Mutating a minibinder against ribosomal protein bL9

The target is bL9, a protein of the large subunit of the bacterial ribosome.

Target sequence: MKVILIKDVKSFGKAGELVNAKTGYARNFLIPNGLAKEATKENLEIWEKEQAELKRIEAENIKNAKELKETLEKLEVVIKTKTGNGDKLFGSITSQDISDALKKQHKIEIDKRKIELKENIKSLCTLTVPVRVYPEIVATVKVSIEKE

The starting binder is a helical protein of 63 residues: SSDLLEELRREIEELVRRRHGRPEISNAVSRFFLRIPPEDERPFRRAMFVLLRRARERREAAQ

Modelled complex:
């Protein structure tokens, strides 16, 4: 029988999902323990409206994440630093340094772990750095490491 | 992350009070999502959906 889960059920499904359960499992365990409700016509209509609203919200979030991606891709982050021999930096530029620069220069707060820098930057250069804006949405941000 | 979720809740409530629409609210969500560590993204997204639904219901109840 079809049921709508009220709570997460380990190894079976998550709260809010419409799942097919064996009738005995649903009637003797899920429903009596308040873990699910029967997918009656009335409950399905409510569930369908809630699913439509959640899809609409997610679509708006994806749209706004794509707009934020476009904003980020128009920016340049400039980090001025001291050099040693030639173009070699005395230290390195980390994801934290890029995060700090985005906040300081563009007032964009971002967790450094979303800046997907494969290895720290050790020389003067210009590169694009992947920034994860939303699940499956990645911006490429121009970063220029320049001599002070 | 529960501090960031509470901060987001307050910002959404202010946007609703100032009669901003869904695009402005979703923009705020996107900015807060950037601040969430990767390991917290799935819980945050689920909590965000509940928060946005409740905010909409409060607006409709106040009309």
């Amino acid at each position: 029988m079809k049921v709508i889960l009220i709570k997460d059920v380990k190894s079976f499904g998550k709260a809010g999902e419409l799942v097919n359960a064996k009738t005995g499992y649903a009637r003797n365990f899920l429903i009596p323990n308040g873990l699910a409700k029967e997918a009656t016509k009335e409950n399905l209509e409510i569930w369908e409206k809630e699913q439509a609203e959640l899809k609409r919200i997610e679509a708006e979030n994806i749209k706004n994440a794509k707009e934020l991606k476009e904003t980020l891709e128009k920016l340049e982050v400039v980090i001025k630093t001291k050099t040693g021999n030639g173009d070699k930096l005395f230290g390195s530029i980390t994801s934290q340094d890029i995060s700090d620069a985005l906040k300081k220069q563009h007032k964009i707060e971002i967790d450094k772990r979303k800046i997907e820098l494969k290895e720290n930057i050790k020389s003067l250069c210009t590169l694009t750095v992947p920034v994860r804006v939303y699940p499956e949405i990645v911006a490429t941000v121009k970063v220029s490491i320049e001599k002070e | 992350s529960s501090d960031l979720l509470e901060e987001l809740r307050r910002e959404i409530e202010e946007l609703v009070r100032r009669r901003h629409g869904r695009p402005e609210i979703s923009n705020a969500v996107s900015r807060f999502f950037l601040r969430i560590p990767p390991e917290d993204e799935r819980p945050f997204r689920r909590a965000m959906f509940v928060l946005l639904r409740r905010a909409r219901e409060r607006r409709e109840a106040a009309q």

The site on the target includes a helical stretch from E50 to L68, a charged segment from E109 to K114, and a patch from R132 to P135. The binder faces it with its second and third helices and the loop between them. All structures and effects on binding here are a model's predictions, presumably reasonable guesses, and none has been measured. Mutations always refer to the binder, and each mutant is compared with the current lead, initially the starting design.

We begin with N27->Q/S30->V in the second helix. N27 grazes the target's N64, while S30 barely reaches its N61, N64, A65 and L68. The mutant ranks far higher and becomes the current lead. Q27 remains a light contact, but V30 packs against the target's N61, N64 and A65, and the binder's S26 gains hydrogen bonds to the backbone of target E60 and N61. Valine plausibly fills space that serine leaves empty, though the mutations are not tested separately.

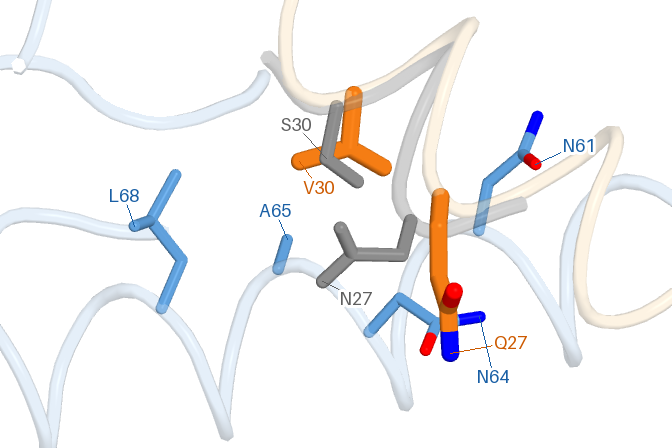
S30->V and N27->Q near target N61, N64, A65 and L68, with old side chains gray, new ones orange and target residues blue. Each close-up shows one of several predicted models, with close polar atoms joined by dashes; the description keeps to bonds found in a majority of the models.

In V30->F/P37->M, the valine being replaced sits against the target helix, and the loop proline rests on target D111 and R113. This ranks far lower. The model cannot place the binder with confidence, so the new contacts are unknown. Phenylalanine may be too bulky, or the loop may need proline's rigidity.

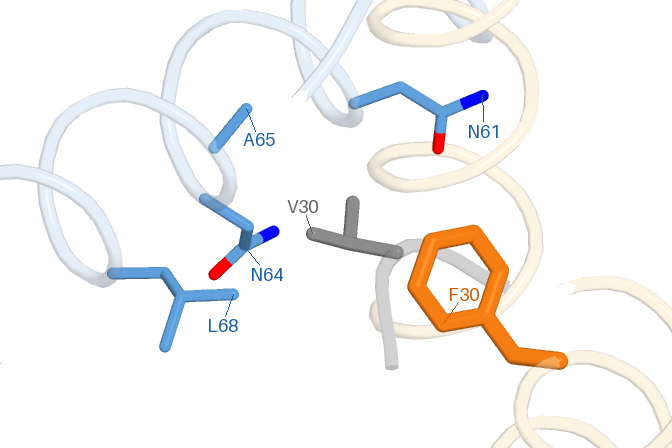
V30->F, overlaid on the lead's pose, with target N61, N64, A65 and L68.

Next is P23->N/L34->V. P23 only brushes target E60 and N64; L34 packs against target L68, I110 and V133 and shares a backbone hydrogen bond with D111. The pair is predicted to boost binding, and the current lead now carries Q27, V30, N23 and V34. N23 hydrogen-bonds to target K63 and N64, which proline's side chain cannot do. V34 keeps leucine's contacts except L68, which the binder's V30 takes over. Added polar bonds, a closer fit or both could explain the gain.

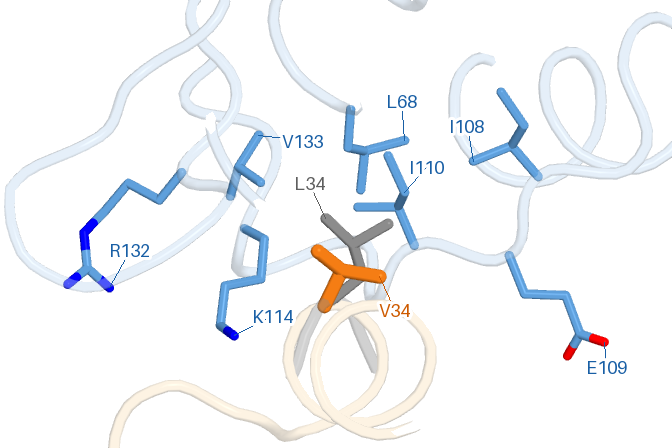
L34->V among target L68, I110 and V133 and their neighbors.

I36->L/R56->I changes a loop residue whose backbone bonds to target K114, and an arginine that forms a salt bridge with target E53. The mutant ranks far lower. L36 retains the backbone bond, but I56 trades the bridge for packing on target I57, and the binder's P38 leaves target K114. Both the missing charge pair and a shifted loop may contribute.

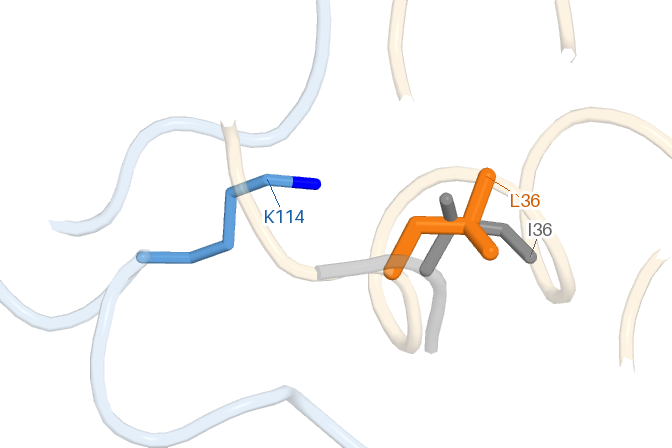
I36->L beside target K114.

With V29->A/P37->L, the original residues lightly touch target N61 and pack on target R113, respectively. The result is a far lower rank, with no reliable placement of the binder. Losing proline may loosen the loop, though the smaller residue at 29 could also weaken the binder's own packing.

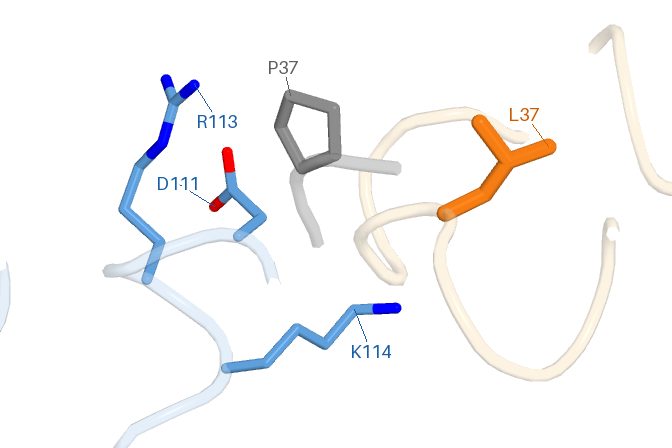
P37->L, overlaid on the lead's pose, near target D111, R113 and K114.

V29->K/E39->N replaces that same valine near target N61, along with a glutamate paired with target R113. This is predicted to diminish binding sharply, and the binding mode is uncertain. Asparagine cannot form a salt bridge, and lysine may put a charge where the binder needs a nonpolar side chain.

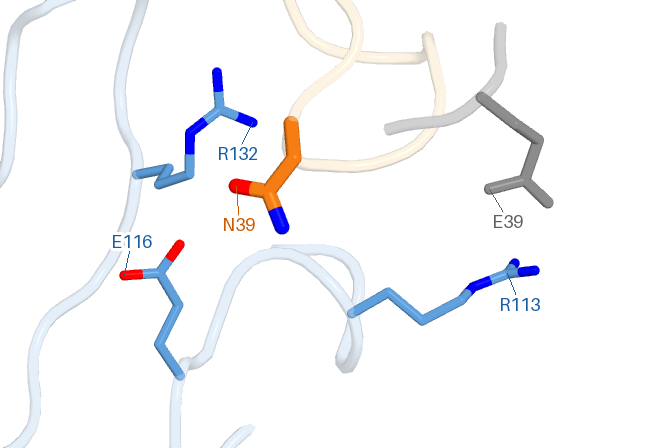
E39->N, overlaid on the lead's pose, near target R113, E116 and R132.

Consider S26->E/Q27->R. The serine hydrogen-bonds to the backbone of target E60 and N61 and to the side chains of N61 and N64, while Q27 leans on N64. The mutant ranks lower. R27 still touches target N64, but E26 loses serine's bonds and brings a negative charge close to target E60. The binder's N23 also loses its bond to N64. A small hydroxyl seems better suited to this spot.

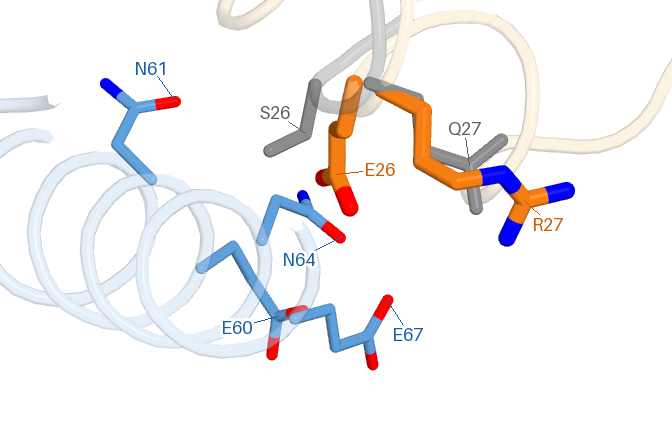
S26->E and Q27->R facing target E60, N61, N64 and E67.

F33->E/R35->N alters an aromatic ring lying on target V133, Y134 and P135, and an arginine bridged to target E109. F33 also bonds through its backbone to target K114. The rank falls a long way. E33 loses the V133 contact and the backbone bond, and N35 swaps the salt bridge for a hydrogen bond to E109's backbone. Glutamate is probably a poor cover for this largely nonpolar patch, but the lost bridge may matter too.

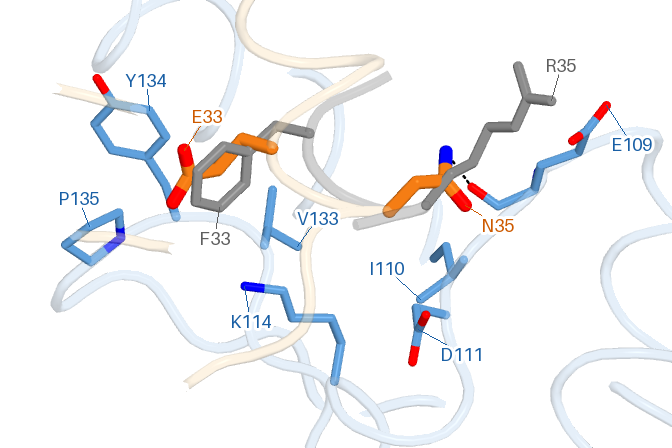
F33->E and R35->N with target E109, K114, V133, Y134 and P135.

In R35->V/P38->W, the arginine starts out paired with target E109, and the proline packs on target R113 and K114. This mutant ranks far below the current lead. V35 touches E109 without complementing its charge, and W38, for all its size, scarcely reaches K114. The binder's Q27 and V30 also lose contact with target N64, suggesting that the whole binder shifts.

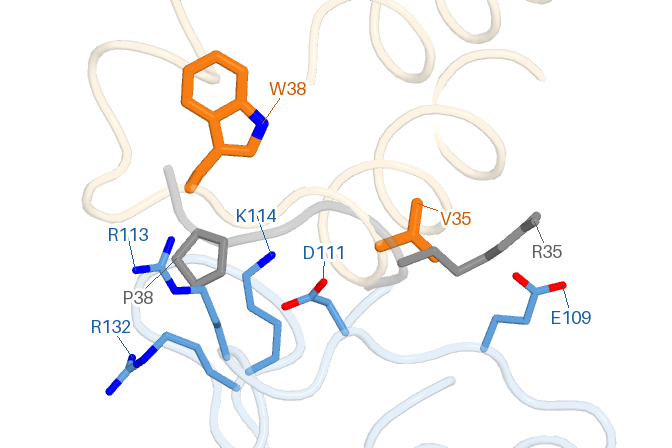
P38->W and R35->V near target E109, R113 and K114.

R35->Q/R45->K exchanges the arginine at target E109 and another that bridges to target E58 and packs on P135. The prediction is diminished binding. Q35 keeps contact with E109 but has no charge to offer, and K45 keeps the E58 bridge but leaves P135. Each replacement preserves only part of what arginine does, which may explain the decline.

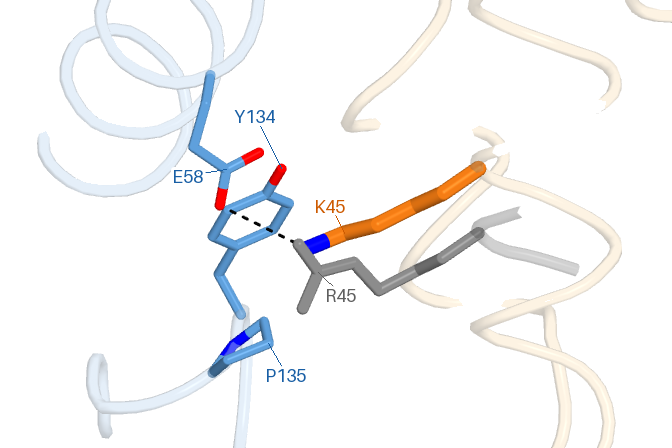
R45->K with target E58, Y134 and P135.

P38->A/R45->K combines the same lysine swap, at target E58 and P135, with replacement of the proline on target R113 and K114. It ranks far lower. K45 again holds only E58, A38 barely meets target K114 and R132, and the binder's E41 stops packing on K114. The steeper fall than in the previous mutant suggests that P38 helps seat the start of the third helix.

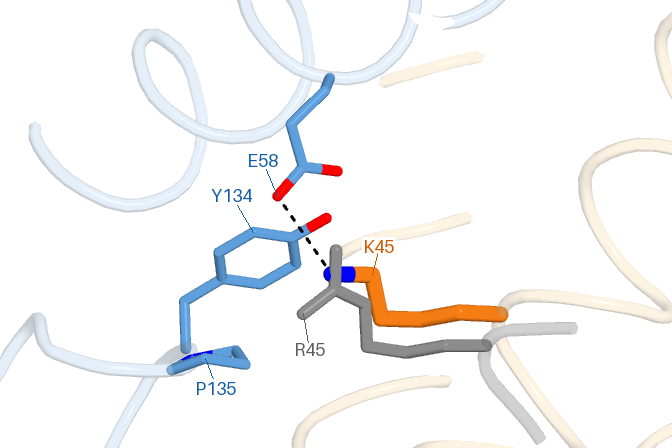
R45->K shown against target E58, Y134 and P135.

Now take V34->T/F49->M. V34 packs on target I110 and V133, and F49 on target L54 and I57. The mutant ranks lower. T34 retains valine's contacts and adds a hydrogen bond to the backbone of target E109, while M49 loses I57 and the binder's V30 loses target L68. The extra bond apparently does not make up for poorer nonpolar packing.

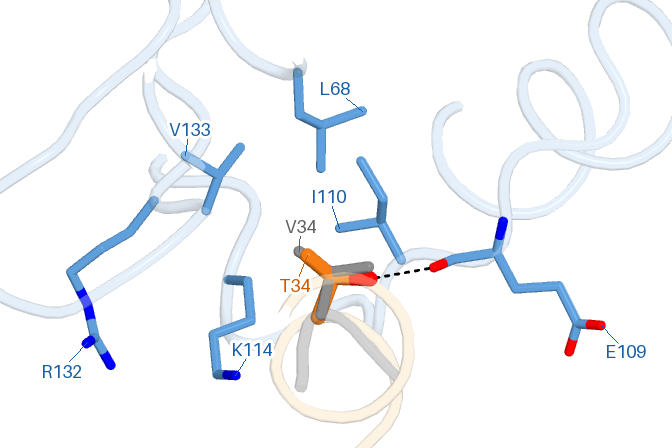
V34->T among target L68, E109, I110 and V133.

V30->M/P37->E revisits the valine against target N61, N64, A65 and L68 and the proline on target R113. A large drop in rank follows. M30 reaches target Y134 but gives up L68. E37 gains a salt bridge with R113, yet the binder's P38 and E41 stop packing on target K114. As with the earlier changes at these positions, crowding at 30 or a looser loop could be responsible.

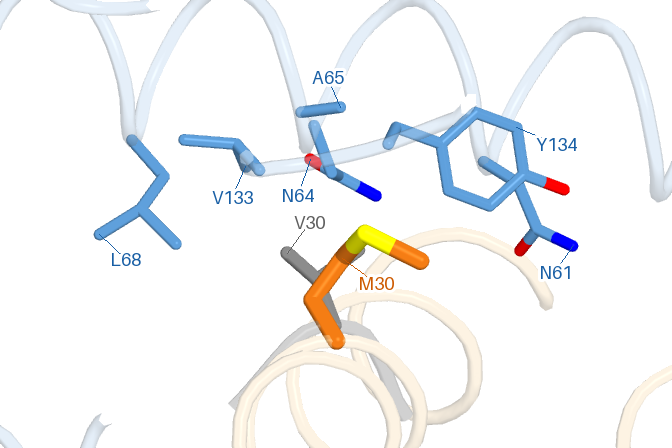
V30->M with target N61, N64, A65, L68 and Y134.

R31->N/M48->D changes residues at the fringe of the interface: R31 grazes target E109, and M48 grazes target N61 and Y134. It ranks far lower, and the model settles on no trustworthy complex. Such light contacts do not explain the loss. Asparagine and aspartate both favor helices less than the residues they replace, so the binder's fold may suffer.

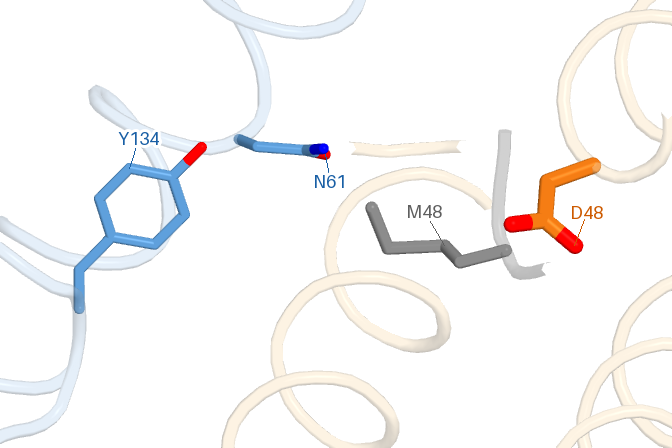
M48->D, overlaid on the lead's pose, near target N61 and Y134.

In R22->Y/P38->Y, the arginine bridges to target E60 while lying near the like-charged target R56, and the proline contacts target R113 and K114. The pair is predicted to diminish binding. Y22 hydrogen-bonds to target E53 and packs on its R56 and I57; Y38 bonds to target E116 and packs on R132. These gains seem outweighed by the loss of the E60 bridge, of proline's contacts and of packing elsewhere.

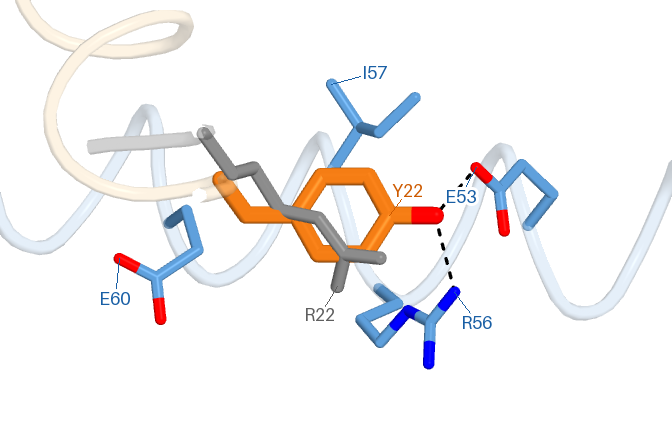
R22->Y with target E53, R56, I57 and E60.

V34->T/E39->Q replaces the valine on target I110 and V133 and the glutamate bridged to target R113. This ranks below the current lead. T34 again bonds to the backbone of target E109, and the binder's V30 again loses target L68. Neutral Q39 hardly touches R113. The lost charge pair and a polar group in a nonpolar spot are both plausible costs.

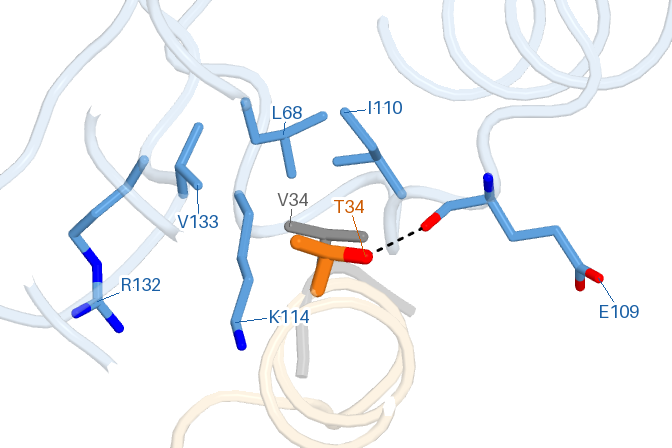
V34->T beside target E109, I110 and V133.

E41->D/L52->F involves a glutamate that packs on target K114 and bridges to both K114 and R132, and a leucine on target I57. The mutant ranks far lower. D41 keeps only the K114 bridge, while F52 retains I57 and adds target E53. Aspartate has the same charge but is probably too short to reach both partners, although the bulkier F52 may share the blame.

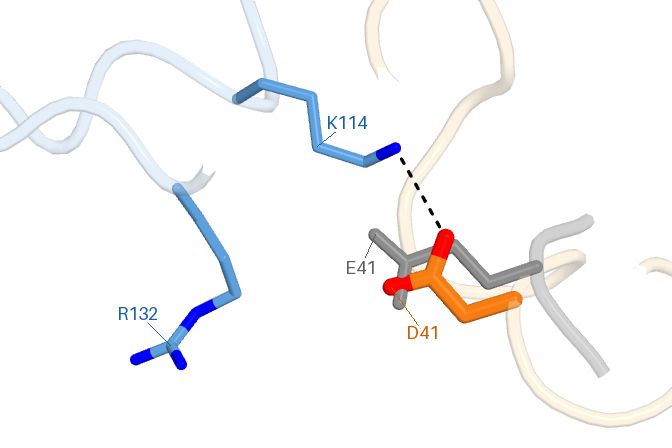
E41->D with target K114 and R132.

I36->M/R56->I returns to the loop residue backbone-bonded to target K114 and the arginine bridged to target E53. It ranks lower. M36 keeps the backbone bond, and I56 touches E53 without a salt bridge. The fall is smaller than with I36->L/R56->I, so alongside I56, methionine is tolerated better than leucine, for reasons the contacts leave unclear.

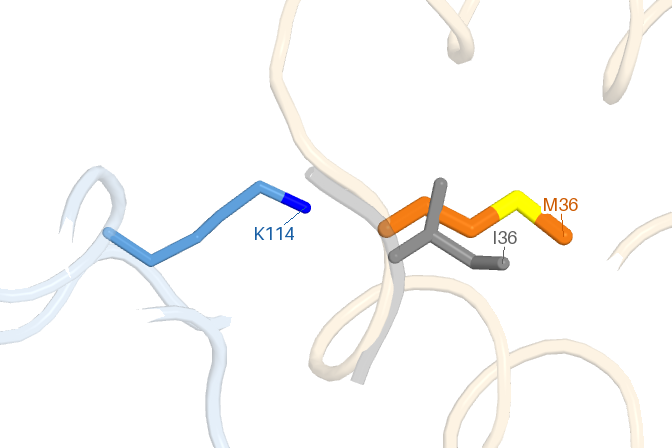
I36->M beside target K114.

The best design overall is P23->N/N27->Q/S30->V/L34->V, which ranks far higher than the start and has a confidently predicted interface.

Final sequence: SSDLLEELRREIEELVRRRHGRNEISQAVVRFFVRIPPEDERPFRRAMFVLLRRARERREAAQ

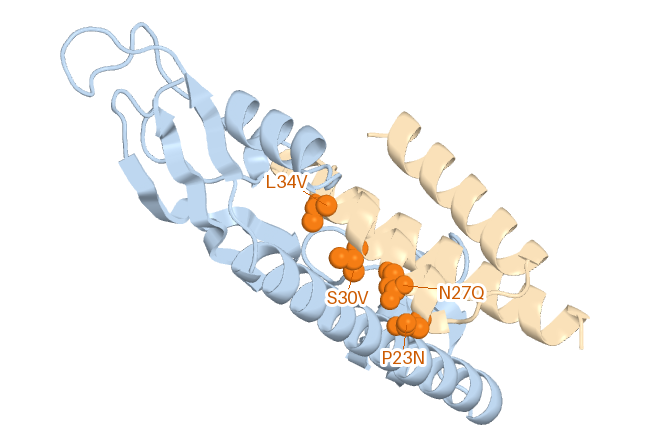
The final complex, with the target pale blue, the binder pale orange and the side chains that differ from the start as orange spheres.

Because the mutations come in pairs, preferences at single positions are inferences. Along the binder's second helix, the predictions favor small polar side chains, N23 and S26, for hydrogen bonds to the target between E60 and N64, with Q27 resting alongside. They favor compact nonpolar valines at 30 and 34 against target A65, L68, I110 and V133, and an aromatic F33 over target Y134 and P135. On the third helix, F49 and L52 cover target L54 and I57.

Around this packing, the predictions favor long, complementary charges: binder R22, R35, R45 and R56 for target E60, E109, E58 and E53, and binder E39 and E41 for target R113, K114 and R132. They also favor keeping I36, P37 and P38 where the binder turns past the target's basic residues.

The changes to avoid, judging by the lower-ranked mutants, are bulk at 30, an acid at 26 or 33, a polar residue at 34, replacement of P37 or P38, and neutralizing or shortening the salt-bridge partners. Even lightly touching residues such as V29, R31 and M48 deserve caution, and a new hydrogen bond or salt bridge is no guarantee of better predicted binding when existing packing is lost.